Scientist: The target is a DUF448 domain-containing protein from Actinomycetota.

Target sequence: MAALVIRTCIGCRKRACAAQLVRVATVTRGGAMFAVPDVARRLPGRGAWLHSDLSCLALAERRRVFGRALGCIGPIDIGPIQEHYATQHVVTQHG

Starting minibinder: NSVYVYLYVYERDGDGWRLIYRFVYRYPSTVRVTDEFLIRLANRVARKYRLDDENTEFLFVIEQ

All structures and binding effects here are computed predictions, not experimental measurements.

The first trial changes the binder's R to I at position 12, L to A at 38, E to A at 54 and L to A at 59. On the target, R12 hydrogen-bonds to R46's backbone, L38 touches L4, E54 pairs with R13, and L59 grazes A3 to V5. Would the binder be predicted to bind better or worse?

Colleague: Neither, it is predicted to be similar, so the starting design stays. I12 touches target R46, A38 still reaches L4, and A59 grazes it. A54 trades the salt bridge for a backbone hydrogen bond to target R7. Removing a positive charge near target R7 and R46 may offset the losses.

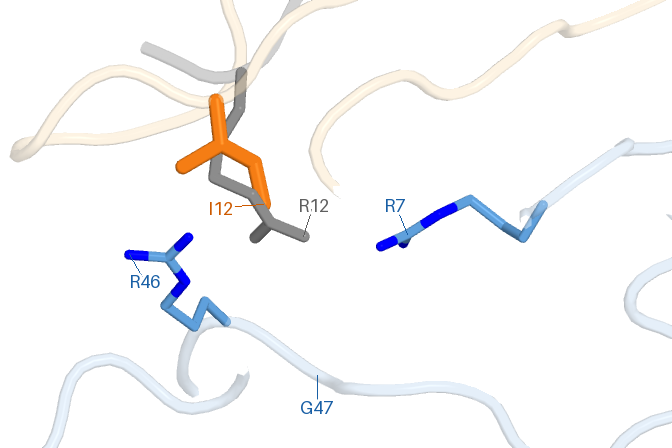
R to I at position 12 near target R7, R46 and G47, with the old side chain gray, the new one orange and target residues blue. Dashes in these pictures mark polar contacts in a single prediction; the text goes by what most predictions agree on, which may be fewer bonds.

Scientist: Next come R to Y at position 12, I to T at 39, D to E at 53 and F to M at 58. On the target, R12 meets R46, I39 meets I6 and A16, D53 meets T8 and R13, and F58 meets I6 and R15. Is this variant predicted to be worse at binding than the running best?

Colleague: Yes, it is predicted to be far worse. Y12 lies against target G45 and R46, and E53 keeps the salt bridge but loses a backbone hydrogen bond. T39 only skims the target, and M58 loses target R15. Poorer hydrophobic packing may be responsible.

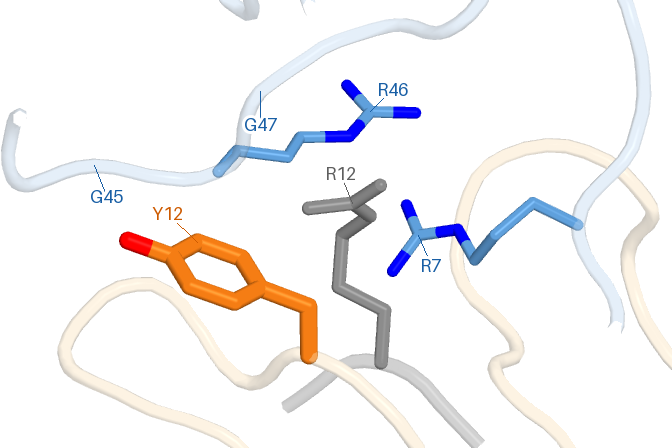
R to Y at position 12, with target R7, G45, R46 and G47.

Scientist: Take R to Y at position 12, D to L at 35, A to Y at 42 and L to A at 51. R12 contacts target R46, D35 contacts target L4 and C17, and A42 and L51 graze target I6 and R15, respectively. What is your verdict: a help, a hindrance, or neither?

Colleague: A large predicted hindrance. No reliable bound arrangement emerges, so contacts cannot explain it.

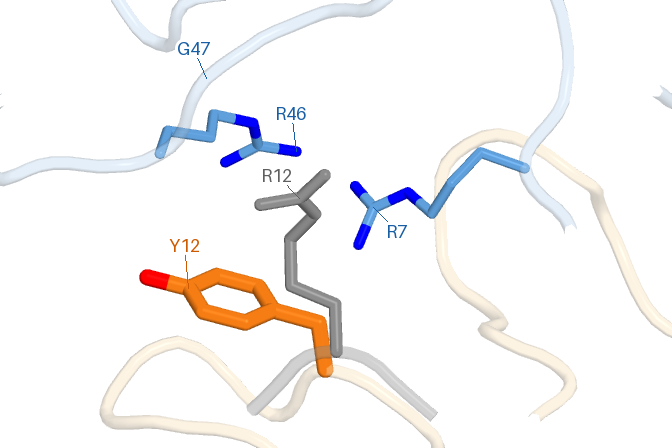
R to Y at position 12, overlaid on the earlier design's pose, with target R7, R46 and G47.

Scientist: What do F to R at position 23 and N to D at 43 do to modelled binding? F23, on the second strand, has no lasting target contact, while N43, on the helix, hydrogen-bonds to target R15.

Colleague: They strengthen predicted binding, and both enter the running best. D43 forms a salt bridge with target R15, which binder I39 now touches too, while D53 loses its bridge to target R13. R23 stays off the interface. Charge pairing is the likely reason, though neither mutation is tested alone.

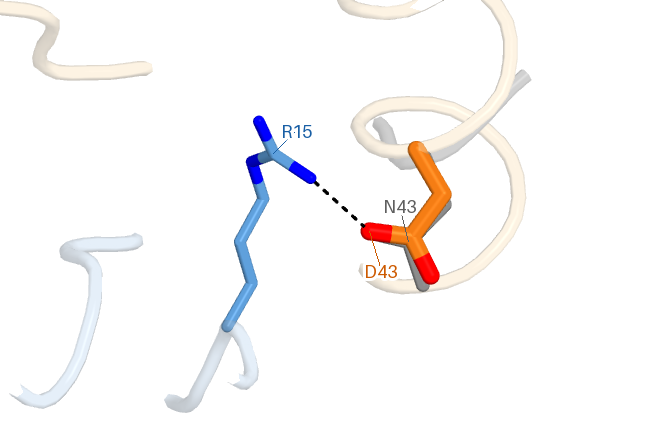
N to D at position 43, with target R15.

Scientist: Imagine the running best with only D to P at position 53 and E to R at 63. D53, in a loop, contacts target T8 and R15, and E63 touches target M1. How would its computed affinity compare?

Colleague: Predicted affinity is comparable, so neither is kept. P53 loses the salt bridge to target R15 but retains the packing and backbone hydrogen bond with T8. R63 still touches target M1. Neither acid seems essential.

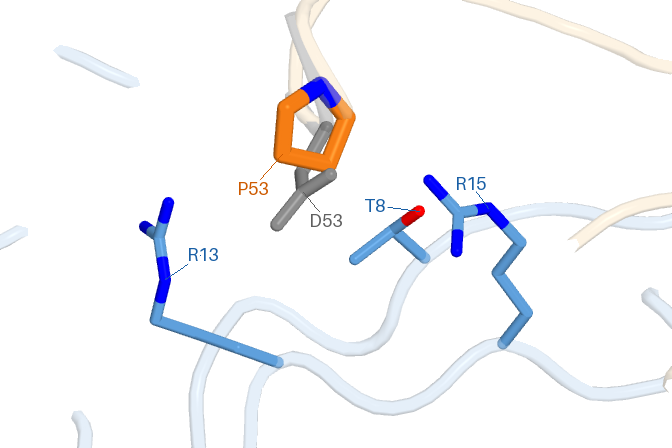
D to P at position 53, with target T8, R13 and R15.

Scientist: The binder's third strand pairs backbone to backbone with the target, F58 with I6 and I62 with A2. Would predicted binding be better or worse after F to H at position 58 and I to A at 62?

Colleague: Far worse, by the prediction. Both backbone bonds survive, and A42 gains target I6 while E57 loses target V5. Strand pairing apparently needs support from well-fitting hydrophobic side chains.

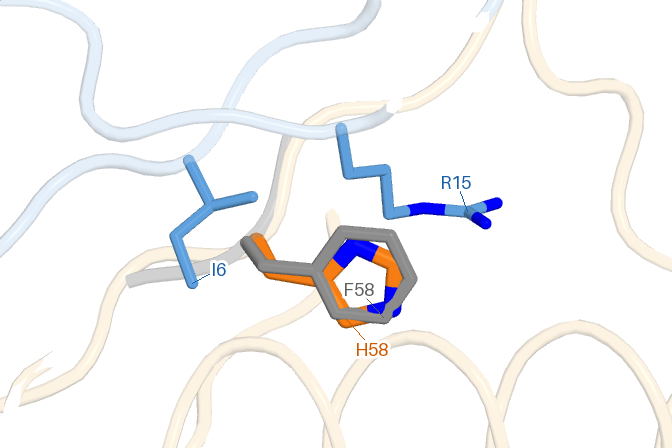
F to H at position 58, with target I6 and R15.

Scientist: Binder V3 makes no steady target contact, and D35 rests against target L4 and C17. Is the variant with V to T at position 3 and D to P at 35 worse than the running best?

Colleague: No, it is predicted to be equivalent, and is not kept. P35 holds target L4 but not C17, and E54 gains a salt bridge to target R13. The C17 contact looks dispensable.

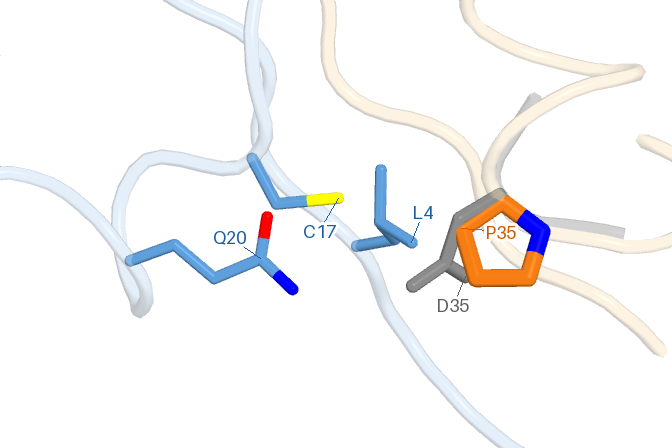
D to P at position 35, with target L4, C17 and Q20.

Scientist: Binder D43 pairs with target R15, which binder A46 just brushes. Are D to F at position 43 and A to D at 46 a help, a hindrance, or neither?

Colleague: A major hindrance in the model. F43 makes no steady contact. D46 bridges to target R15 and binder T56 hydrogen-bonds to it, but I39 loses target I6 and R15, and D53 loses its salt bridge. Moving the acid may reposition that arginine at the expense of nearby packing.

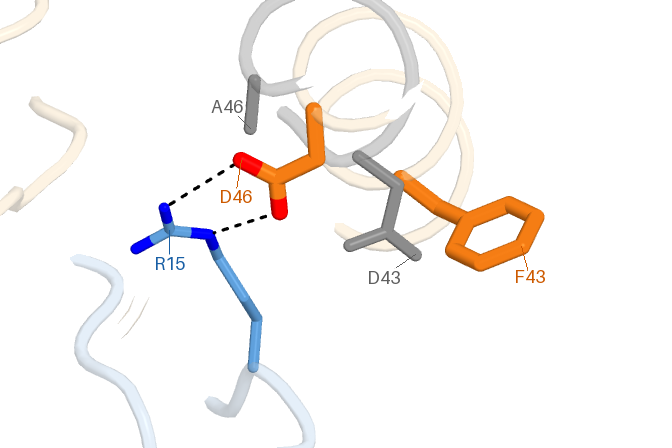
A to D at position 46 and D to F at 43, with target R15.

Scientist: What do D to Q at position 43 and F to W at 58 do to computed binding? D43 has its bridge to target R15, and F58 its backbone bond to target I6.

Colleague: They greatly weaken predicted binding, leaving no trustworthy placement. Lost charge or an oversized ring could contribute, but there are no contacts to check.

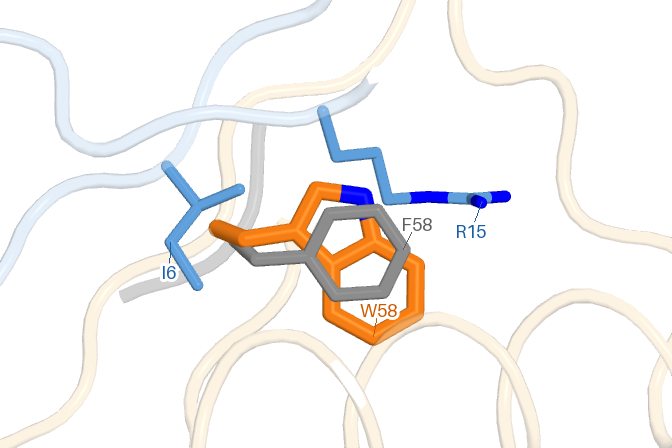
F to W at position 58, with target I6 and R15.

Scientist: Suppose the only mutations are I to M at position 39 and L to F at 59. I39 presses against target I6 and R15, and L59 skims target A3 to V5. How would the expected affinity compare?

Colleague: Predicted affinity is much lower. M39 touches target I6 and A16, F59 covers target A3 and V5, and N55 loses its hydrogen bond to target R46. Flexible methionine may fit less snugly than branched isoleucine, though the contacts hardly explain so large a drop.

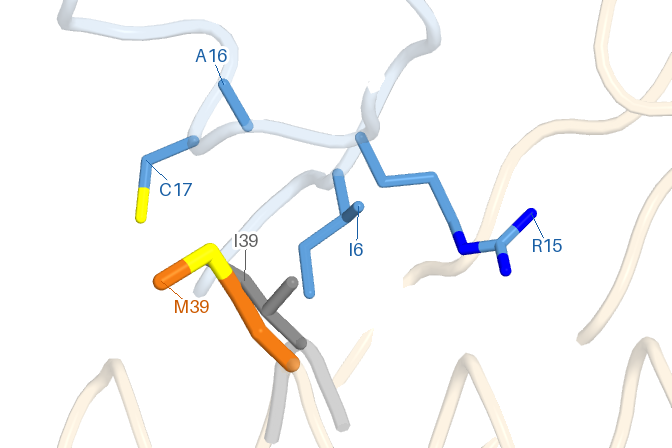
I to M at position 39, with target I6, R15, A16 and C17.

Scientist: Would the binder be expected to bind better or worse after R to Y at position 12 and V to A at 61? R12 sits near target R7 and R46 and hydrogen-bonds to G47's backbone, while V61 touches target M1.

Colleague: Better, the prediction says, and both are carried forward. Y12 rests on target R46, now joined by binder W17, and A61 keeps target M1. A neutral ring probably suits this positive patch better than arginine. The earlier Y12 variants may have suffered from their other mutations.

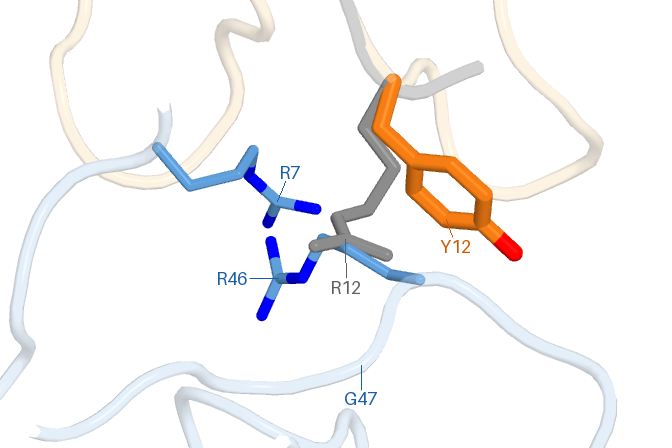
R to Y at position 12, with target R7, R46 and G47.

Scientist: Consider Y to W at position 12, D to L at 43, E to Q at 54 and E to R at 63. The old residues contact target R46, R15, R13 and M1, respectively. Is this variant worse than the running best?

Colleague: Yes, far worse as modelled. W12 covers target G45 and R46, and R63 keeps target M1, but L43 and Q54 make only glancing contacts. Losing two salt bridges to an arginine-rich surface is the likely cost.

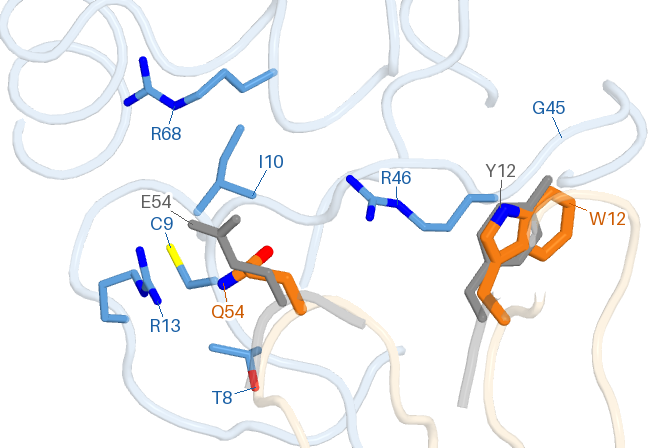
E to Q at position 54 and Y to W at 12, with target residues including R13, G45 and R46.

Scientist: What is your verdict on L to F at position 38 and F to L at 58? L38 touches target L4, and F58 pairs with target I6's backbone.

Colleague: A predicted hindrance. Both contacts persist, but packing shifts: binder A42 and L59 gain target I6 and V5, while binder D35 and I39 lose target L4 and I6. Shape seems to matter as well as hydrophobicity.

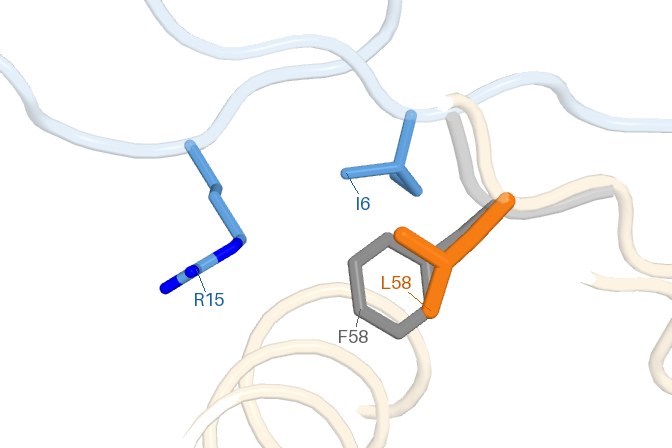
F to L at position 58, with target I6 and R15.

Scientist: Binder W17 lies against target R7 and R46, and I39 against target I6 and R15. What do W to D at position 17 and I to S at 39 do to predicted binding?

Colleague: They sharply weaken it in the model, which finds no dependable complex. Small polar residues presumably cannot replace that packing, even with an acid available for the arginines.

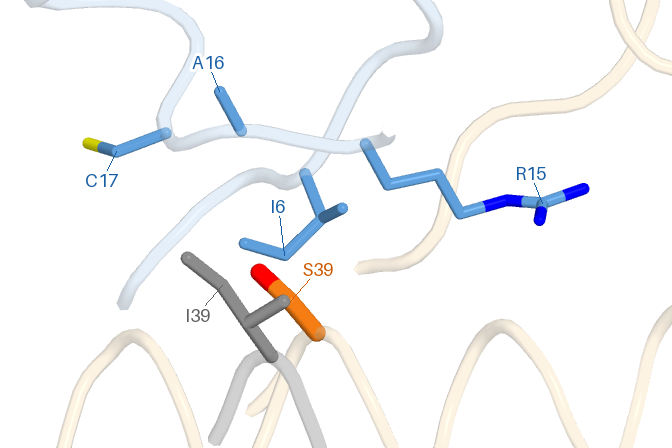
I to S at position 39, with target I6, R15, A16 and C17.

Scientist: Imagine just A to D at position 46 and E to M at 54. A46 grazes target R15, and E54 forms a salt bridge with target R13. How would modelled affinity compare with the running best?

Colleague: It is expected to be much lower. D46 gains a bridge to target R15, while M54 touches target I10 and R13 without charge pairing. The lost acid may matter, or D46 may sit poorly beside binder D43.

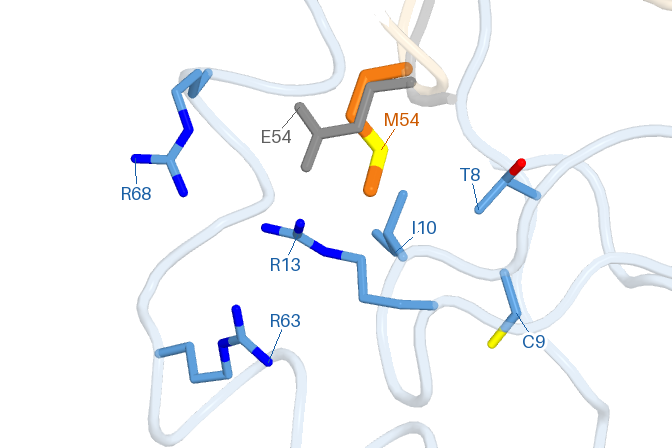
E to M at position 54, with target residues including I10, R13 and R68.

Scientist: Would computed binding be better or worse after E to M at position 54 and F to R at 58? E54 pairs with target R13, and F58 with target I6's backbone.

Colleague: Far worse, by the prediction. M54 touches target I10 and makes a backbone hydrogen bond to R46. R58 keeps the strand pairing but brings positive charge near target R15. Repulsion and the missing ring probably hurt, perhaps along with the lost salt bridge.

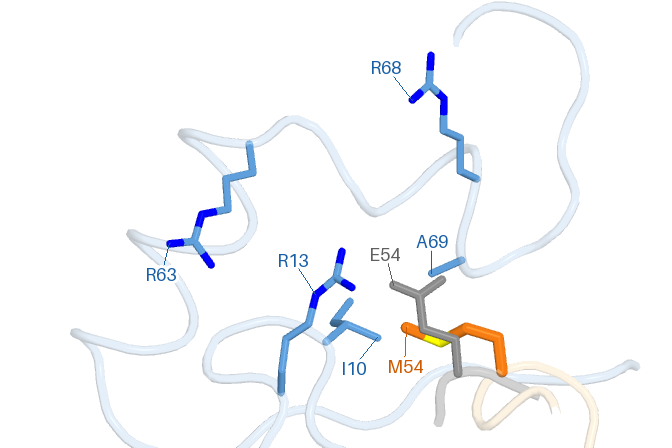
E to M at position 54, with target I10, R13, R63, R68 and A69.

Scientist: Now take Y to W at position 12, S to A at 29, D to P at 53 and A to I at 61. Y12 touches target R46, D53 target T8 and A61 target M1, while S29 has no steady contact. Is this variant worse than the running best?

Colleague: No, it is predicted to be better, and all four are kept. W12 spans target G45 and R46, P53 and I61 preserve the old contacts, and A29 stays clear. Binder F58 now nestles against target I6. A broader ring and a stiffer loop may help, but no mutation is isolated.

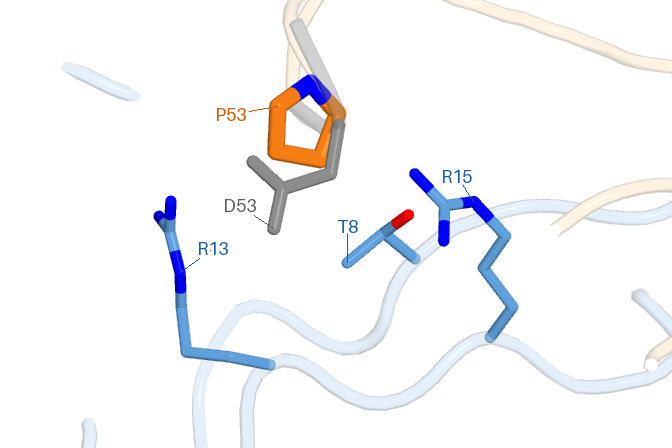
D to P at position 53, with target T8, R13 and R15.

Scientist: Which design is best overall?

Colleague: That one, predicted to bind far better than the start. It carries W12, R23, A29, D43, P53 and I61.

Final sequence: NSVYVYLYVYEWDGDGWRLIYRRVYRYPATVRVTDEFLIRLADRVARKYRLDPENTEFLFIIEQ

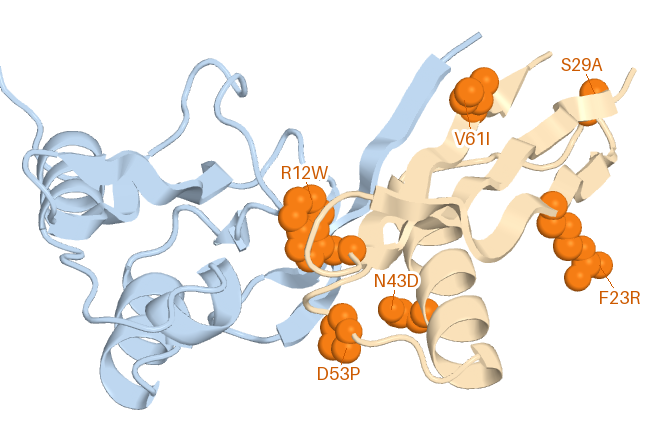
The final complex, with the target pale blue, the binder pale orange and side chains that differ from the start as orange spheres.

Scientist: What does this target want from a binder?

Colleague: The predictions favor a strand whose positions 58, 60 and 62 pair with the backbone of target I6, L4 and A2, backed by hydrophobic packing from binder L38, I39, F58 and F60 around target L4 and I6. For the target's arginines, they favor acids at binder 43 and 57, facing R15 and R7, and aromatic rings at 12 and 17, over R46 and R7. An acid at 54, finally paired with target R68, looks useful, though one alanine variant holds steady. Proline at 53 is compatible with target T8.

They disfavor replacing binder I39 or F58, removing the acid at 43, or adding one at 46. Every such variant is predicted to bind worse, though each carries another mutation too. Positive side chains beside the target's arginines also look best avoided.